# Side-chain choices for an antibody Fv against a bacterial DUF2132 protein

The starting design is an antibody Fv that sits across helices and loops of a bacterial DUF2132 domain-containing protein, using both variable domains.

Target sequence: MPGEQPNNPLHGVTLKAMLTELVERRGWEQLASRIDIRCFRIDPSISSALKFLRRTDWARVKLERLYLADLRRRRRRDEGGSSGASSDARPLSP

Starting design: VH: QITLKESGPTLVKPTQTLTLTCTFSGFSLSTSDVGISWIRQPPGKALEWLALIWDNGGSANNPSLKSRLTVTKDTSKNQVVLTMTNMDPVDTATYYCARAYNKQGLDYWGQGTLVTVSS VL: DIQMTQSPSSLSTSVGDRVTITCRASQGIDIMLAWYQQKPGKAPKLLIYEASNLQSGVASRFSGSGSGTDFTFTISSLQPEDVATYFCQQGITSRMTFGQGTKLEIK

Co-folded model of the target and the binder:
């Protein structure tokens, strides 16, 4: 019986990798404006934000949702065949 | 030496707009990790957070007061301004401004100003 | 929004007694909780930040503990000057919500 096997789009993606990519693409300031968590505004670092996110489920869910939304936005842009407004040289997967 | 002081009218009629200014010294909003928060306290009642504005201009308002609140800053003057529209007698309270700094809470507070809303 | 609930709402006890006040957050706030003391007619004063760190100049009889959603504020030996209302406040978001306060009195 061929059934739908929903793939986890986060399969193989670590929390650190998601956060690092979001910070690289958006910077801490824009990330903080999308997810109102003071550790993204106040002395932010990958290390400190990871420590918080590992202990705070609702914040981690917000980060994951933002990452997925960004991934889908990039995928739509790439599939649309547009010249891409992308000075952003790096897609999410090699 | 860090100080904050609230200024503005102490008596406002219902439906009028309240404008309060927080003037501070000993720090600047050009410094990262700094914000100014507005808090009010009706006589004999709990503290109620109103608004916060950060050094980079990011802001948040109490959702129960929705679009009644506007917070703006003038970094060169060391001032933050709170505007609250459509005042009502239930808005009678002492209004404070306070500094949000780093991972600390609200570490410095103004003395507060009592604003009375009555006919 | 993250609601903060304090318990008890008021407390009357004797000089020298240990005082305990609790604060519960509706969602996880890690250790991003502050405690304030407010004496009548005065602005609040920050006592504790990040759940357990004593603010500079604050007496060592004050302490705090907890993480996640459940937090405790303690006065190890109540002094007459500690008569005040105490507030907790979450600092995890810009919407710095306060608890409703705990009024502390001396018998």
């Amino acid at each position: 019986m061929p059934g739908e096997q929903p793939n986890n789009p986060l399969h193989g993606v670590t929390l650190k990798a998601m956060l690092t990519e979001l910070v690289e693409r958006r910077g801490w300031e824009q990330l903080a404006s999308r997810i109102d968590i003071r550790c993204f505004r106040i002395d932010p670092s990958i290390s400190s934000a990871l420590k918080f996110l590992r202990r705070t489920d609702w914040a981690r869910v917000k980060l994951e949702r933002l990452y997925l939304a960004d991934l889908r936005r990039r995928r739509r842009r790439d599939e649309g065949g547009s010249s891409g407004a992308s000075s952003d040289a790096r897609p999410l997967s090699p | 030496q860090i100080t904050l002081k609230e200024s503005g009218p102490t008596l406002v009629k219902p439906t009028q707009t309240l404008t309060l200014t927080c003037t501070f010294s000993g720090f600047s909003l050009s410094t990262s990790d700094v914000g100014i928060s507005w808090i009010r306290q009706p006589p004999g009642k709990a503290l109620e957070w109103l608004a916060l504005i950060w050094d980079n201009g990011g802001s948040a308002n109490n959702p129960s007061l929705k679009s009644r609140l506007t917070v703006t800053k003038d970094t060169s003057k060391n001032q933050v301004v709170l505007t609250m529209t459509n005042m009502d007698p239930v808005d009678t309270a002492t209004y404070y401004c306070a500094r949000a700094y780093n991972k600390q809470g609200l570490d410095y507070w103004g003395q507060g100003t009592l604003v009375t809303v009555s006919s | 929004d993250i609601q903060m609930t304090q318990s008890p709402s008021s407390l009357s006890t004797s000089v020298g007694d240990r005082v305990t006040i609790t604060c519960r957050a509706s969602q996880g706030i890690d250790i991003m909780l502050a405690w304030y003391q407010q004496k009548p007619g005065k602005a609040p004063k920050l006592l504790i930040y990040e759940a357990s760190n004593l603010q500079s100049g604050v007496a060592s009889r004050f302490s705090g503990s907890g993480s996640g959603t459940d937090f405790t504020f303690t006065i190890s030996s109540l002094q007459p000057e500690d008569v005040a209302t105490y507030f907790c406040q979450q600092g995890i978001t810009s919407r710095m919500t306060f608890g409703q306060g705990t009024k502390l009195e001396i018998k």

Numbering is sequential along each chain. Target R38 is central, hydrogen bonding with the backbones of VH N102, VL G91 and VL I92. On one side, VH W54 lies against target R38, R41 and I42, while VH D33 meets I42 and D43. On the other, the VL loops cover target F52 and W58 and make polar contacts with D36 and R55.

None of these binders was made or tested, so all structures and binding effects are predictions. Each candidate is one mutation of the working design, the best variant so far, and is compared with it.

## 1. VH N to Y at position 102

Changing N to Y at VH position 102 lowers predicted affinity. In CDR-H3, N102 hydrogen bonds to target R38 through its backbone, whereas the tyrosine variant cannot be placed reliably. The ring may be hard to accommodate, but no dependable geometry confirms that. N102 stays.

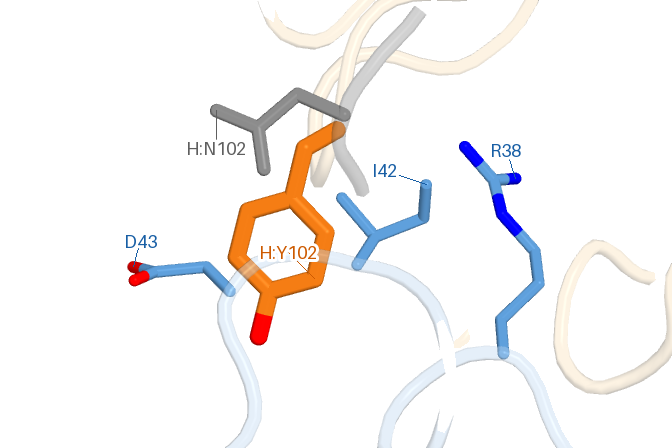
VH N to Y at position 102, with the old side chain gray, the new one orange and target R38, I42 and D43 blue. These views use one predicted model apiece and draw its polar contacts as dashes; the description keeps to bonds found in a majority of the models.

## 2. VL G to N at position 91

With G to N at VL position 91, predicted affinity increases, and the mutation enters the working design. Both residues bond to target R38 through the CDR-L3 backbone, so the contacts do not explain the gain. Asparagine is less flexible than glycine and might steady the loop.

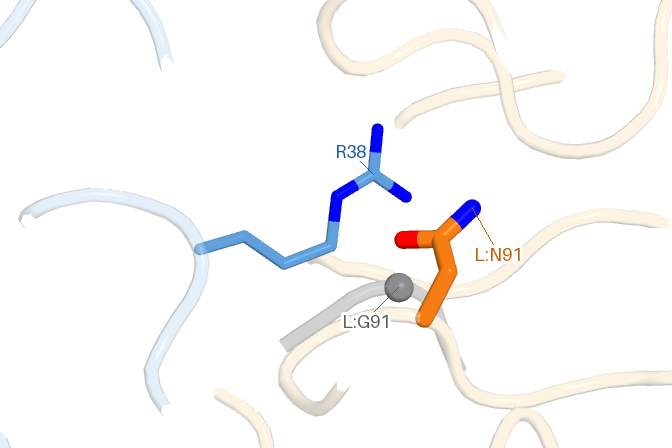
VL G to N at position 91, beside target R38.

## 3. VH N to K at position 102

This candidate has N to K at VH position 102, and its predicted affinity is higher. The backbone hydrogen bond to target R38 persists, with no new contact to account for the result. A flexible, positive side chain may suit this spot near target D43 better than asparagine or tyrosine. K102 is carried forward.

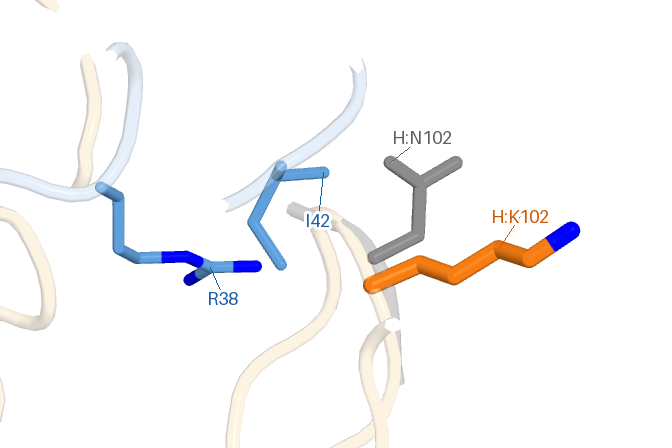
VH N to K at position 102, with target R38 and I42.

## 4. VH D to I at position 33

Mutating D to I at VH position 33 decreases predicted affinity, so D33 remains. Either residue touches target I42 from CDR-H1, but the mutant loses a contact between VL M32 and target R38. A hydrophobic neighbor apparently is not reason enough to replace a polar side chain.

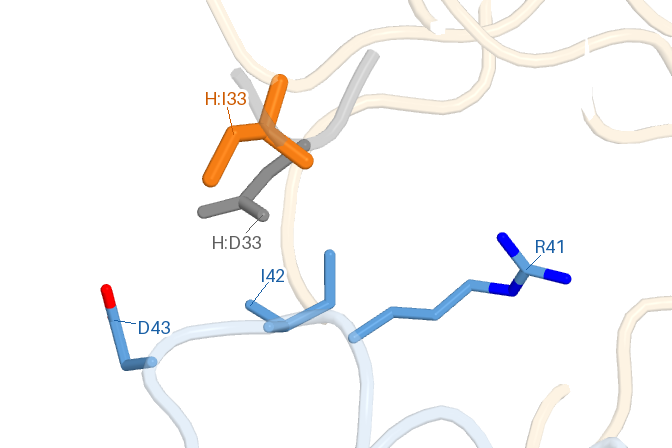
VH D to I at position 33, near target R41, I42 and D43.

## 5. VL I to Y at position 92

After I to Y at VL position 92, predicted affinity is far lower. I92 does two jobs in CDR-L3: it forms a backbone-to-backbone hydrogen bond with target R38 and rests against target F52 and W58. The tyrosine variant's placement is uncertain, though a plausible reading is that its ring is too large for the site. The mutation is dropped.

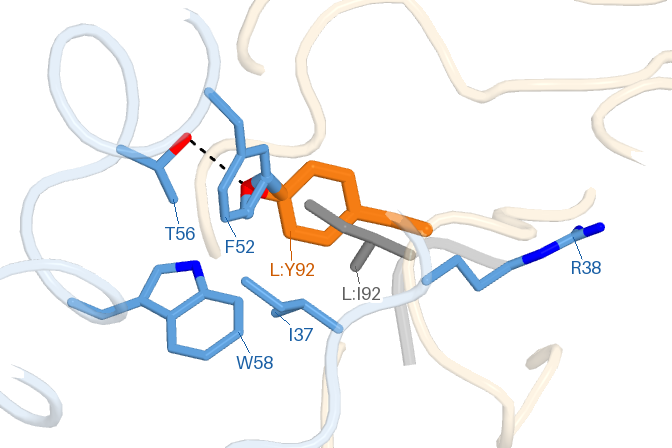
VL I to Y at position 92, among target I37, R38, F52, T56 and W58.

## 6. VH N to F at position 56

The mutation N to F at VH position 56 gives lower predicted affinity and is set aside. In CDR-H2, N56 hydrogen bonds to target E29, which a phenyl ring cannot do. F56 instead leans on target R41, while VH W54 loses its own contact there. The new contact probably repays neither loss.

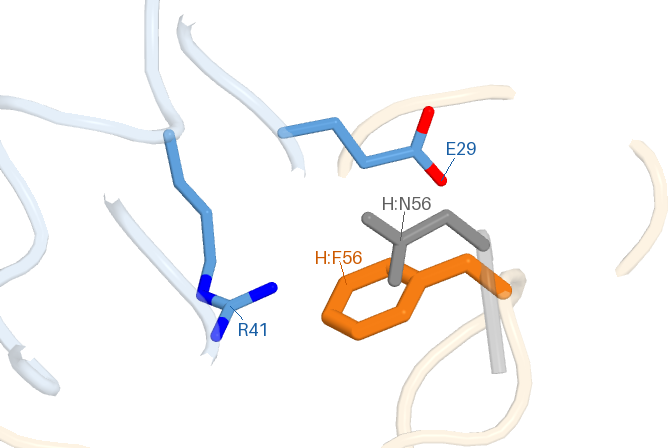
VH N to F at position 56, with target E29 and R41.

## 7. VL S to Y at position 94

For S to Y at VL position 94, predicted affinity decreases. S94, in CDR-L3, bonds to target D36 through both backbone and side chain. Tyrosine keeps the backbone bond, touches target D36, R38 and R41, and hydrogen bonds to R41. The lost bond from serine's hydroxyl to D36 may be worth more than all these additions. S94 is retained.

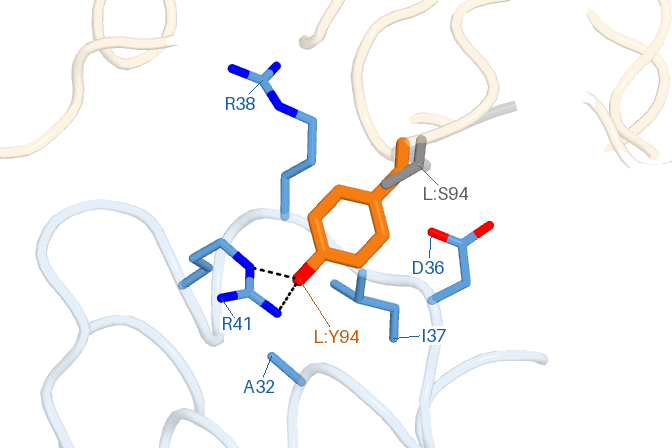
VL S to Y at position 94, alongside target A32, D36, I37, R38 and R41.

## 8. VH Y to S at position 101

Here the mutation is Y to S at VH position 101, and predicted affinity is lower. Both residues only graze target R38, but the surroundings shift. VH K102 gains a salt bridge to target D43, while VH D33 leaves target I42 and sits near the like charge of D43. VH N56 also loses target E29, and VL D30 loses target F52. Y101, which stays, may support CDR-H3's shape.

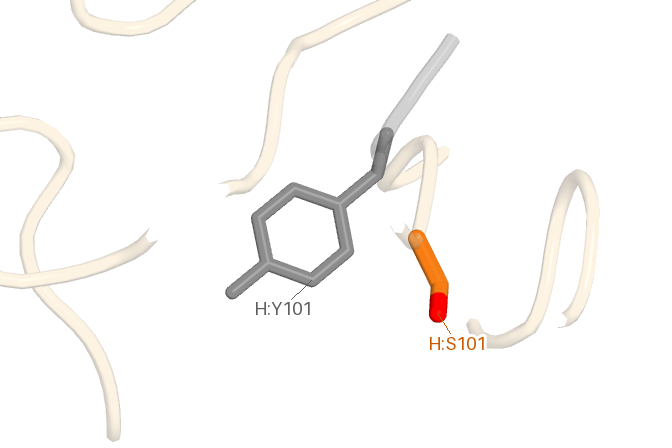
VH Y to S at position 101, with no target residue close enough to draw.

## 9. VH Y to A at position 101

Changing Y to A at VH position 101 also decreases predicted affinity. Alanine turns a marginal contact with target R38 into a backbone hydrogen bond, and VH K102 reaches target I42, but the bond from VH N56 to target E29 again disappears. Both small replacements fare worse, which suggests a structural role for the ring. Y101 is kept.

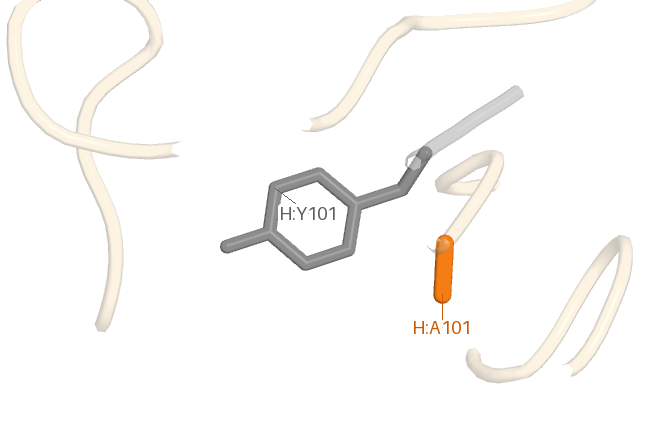
VH Y to A at position 101, with no target residue within drawing range.

## 10. VL D to T at position 30

With D to T at VL position 30, predicted affinity is lower. Threonine preserves this CDR-L1 contact with target F52 but lacks the charge for aspartate's salt bridge to target R55. That is the likeliest cost, although VH N56 also loses target E29 and VL M32 loses target R38. D30 remains.

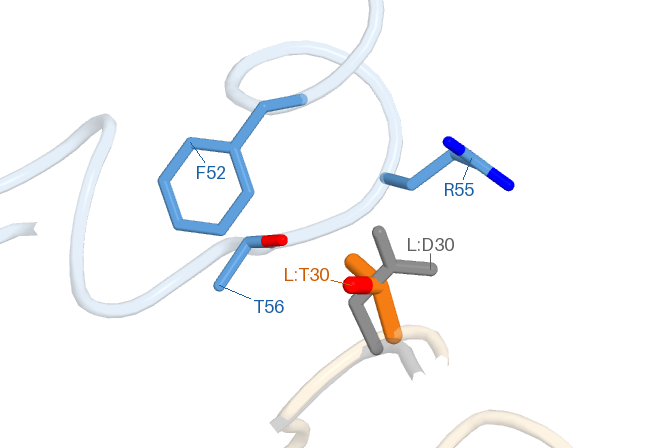
VL D to T at position 30, near target F52, R55 and T56.

## 11. VH K to R at position 103

Mutating K to R at VH position 103 leaves predicted affinity about the same. Lysine in this CDR-H3 position only brushes target R38 and I42, while arginine hydrogen bonds to the I42 backbone. The charge is conserved and the added bond brings no evident benefit, so K103 stays.

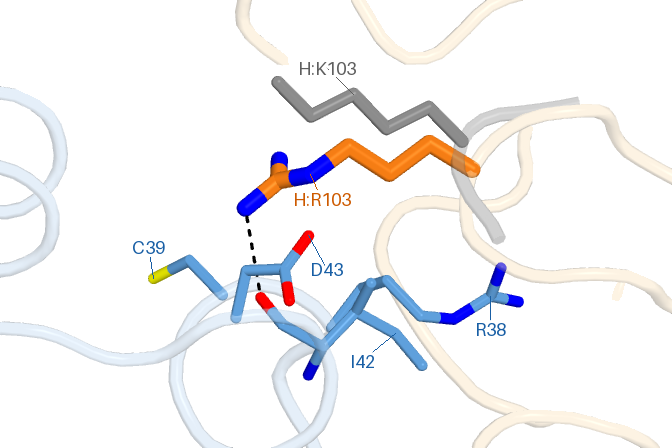
VH K to R at position 103, with target R38, C39, I42 and D43.

## 12. VL T to Q at position 93

After T to Q at VL position 93, predicted affinity is essentially unchanged. Threonine scarcely reaches target D36 and W58 from CDR-L3. The longer glutamine lies against both and bonds to the D36 backbone. Other contacts form, including VL I2 with target W58, while VL M32 loses target R38. The changes may offset one another, and T93 is retained.

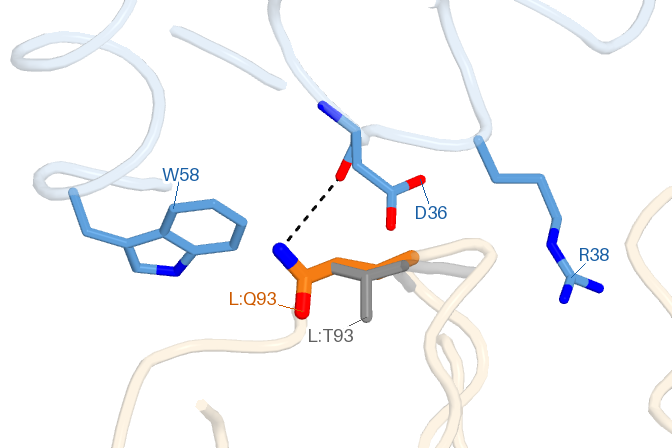
VL T to Q at position 93, beside target D36, R38 and W58.

## 13. VL I to V at position 92

For I to V at VL position 92, predicted affinity increases, making this the working design. Valine is one carbon smaller yet keeps the backbone bond to target R38 and the contacts with F52 and W58.

Around it, VL E50 gains a salt bridge to target R38, VH K103 settles against R38 and VL M32 reaches target F52, although VH K102 loses its backbone bond to R38. Less bulk may let the Fv seat more closely, which also fits the tyrosine result.

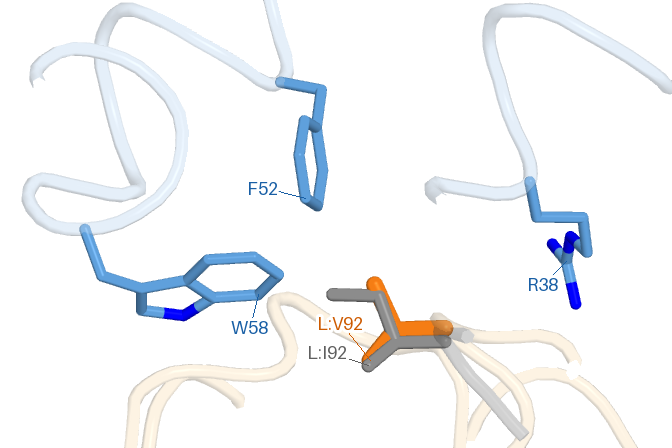
VL I to V at position 92, with target R38, F52 and W58.

## 14. VL N to G at position 91

Reverting N to G at VL position 91 lowers predicted affinity. In the working design, N91 now bonds to target R38 through its side chain, whereas glycine offers only backbone. VH K103 and VL M32 lose their hold on R38 as VH W54 and K102 pick up contacts with it. Asparagine seems to help organize this cluster, and it stays.

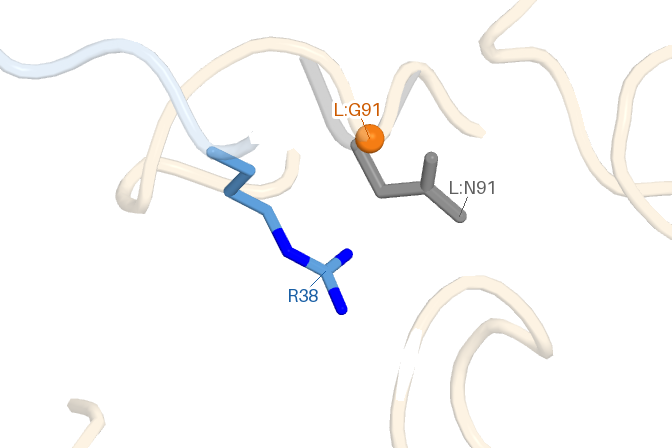
VL N to G at position 91, next to target R38.

## 15. VL M to F at position 32

The mutation M to F at VL position 32 makes little difference to predicted affinity. Both CDR-L1 side chains contact target R38 and F52, suggesting that either hydrophobic shape serves. With phenylalanine, VH W54 loses target I42 and VH K103 no longer lies against R38, at no clear cost. M32 remains.

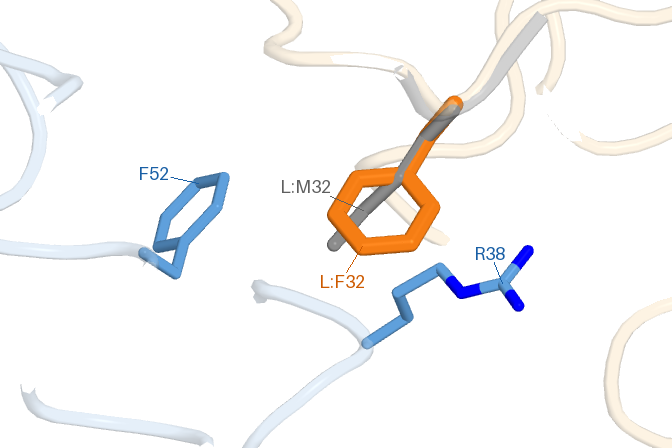
VL M to F at position 32, with target R38 and F52.

## 16. VH W to Y at position 54

With W to Y at VH position 54, predicted affinity holds roughly level. Either ring covers target R41 and I42 from CDR-H2, and tyrosine adds a hydrogen bond to target R38. That gain may be cancelled by reshuffling around R38, which VH K103 and VL M32 release as other contacts form. W54 is kept.

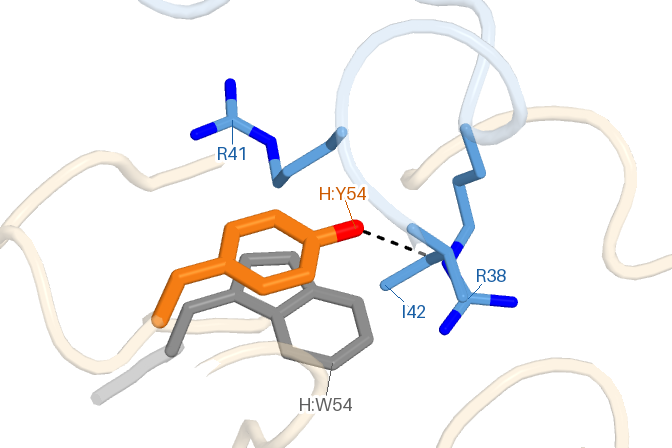
VH W to Y at position 54, near target R38, R41 and I42.

## 17. VL S to Y at position 94

Changing S to Y at VL position 94, now alongside VL V92, again decreases predicted affinity. Tyrosine trades serine's side-chain bond to target D36 for broader contact and a bond to target R41. VH W54 also loses target I42, and VH K103 loses R38. Serine is preferred in both backgrounds and stays.

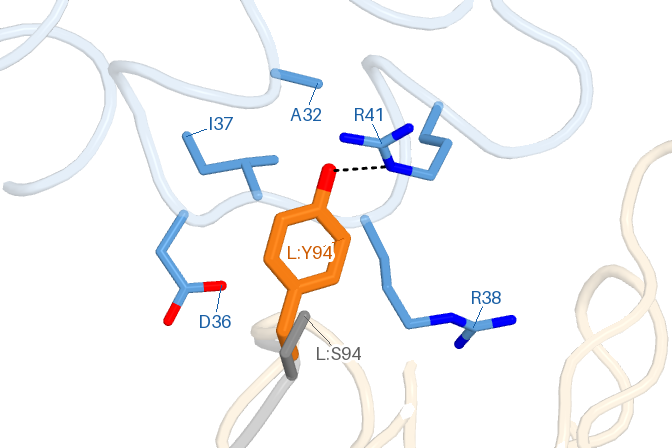
VL S to Y at position 94, among target A32, D36, I37, R38 and R41.

## The final design and what the target wants

The best design overall is candidate 13: VH: QITLKESGPTLVKPTQTLTLTCTFSGFSLSTSDVGISWIRQPPGKALEWLALIWDNGGSANNPSLKSRLTVTKDTSKNQVVLTMTNMDPVDTATYYCARAYKKQGLDYWGQGTLVTVSS VL: DIQMTQSPSSLSTSVGDRVTITCRASQGIDIMLAWYQQKPGKAPKLLIYEASNLQSGVASRFSGSGSGTDFTFTISSLQPEDVATYFCQQNVTSRMTFGQGTKLEIK

It carries N to K at VH position 102, G to N at VL position 91 and I to V at VL position 92. Its predicted affinity is far higher than the starting design's, and the modelled interface is moderately confident.

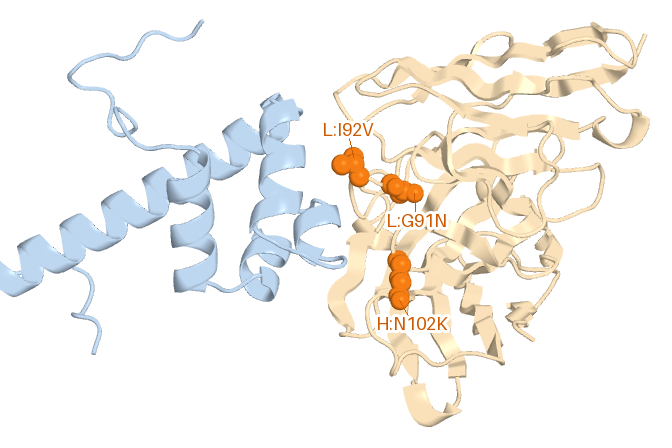
The final complex, with the target pale blue, the binder pale orange and side chains that differ from the start as orange spheres.

The predictions favor surrounding target R38 with an acid at VL 50, asparagine at VL 91, the backbones of VL 92 and VH 103, and a hydrophobic side chain at VL 32. Against target F52 and W58, they favor a compact aliphatic residue at VL 92, with valine ahead of isoleucine.

Around that center, they favor aspartate at VL 30 for target R55, serine at VL 94 for target D36, and tryptophan or tyrosine at VH 54 over target R41 and I42. VH D55 also forms a salt bridge with R41, though no candidate varies it. Tyrosine at VH 101, lysine at VH 102 and asparagine at VH 56 are preferred despite having no clear direct contact in the final model.

The changes to avoid, by these predictions, are tyrosine at VL 92 above all, tyrosine at VL 94 or VH 102, hydrophobic replacements at VH 33 or 56, shrinking VH 101 and removing the charge at VL 30. Extra contacts alone do not reliably raise predicted affinity, especially when they displace an existing polar pairing.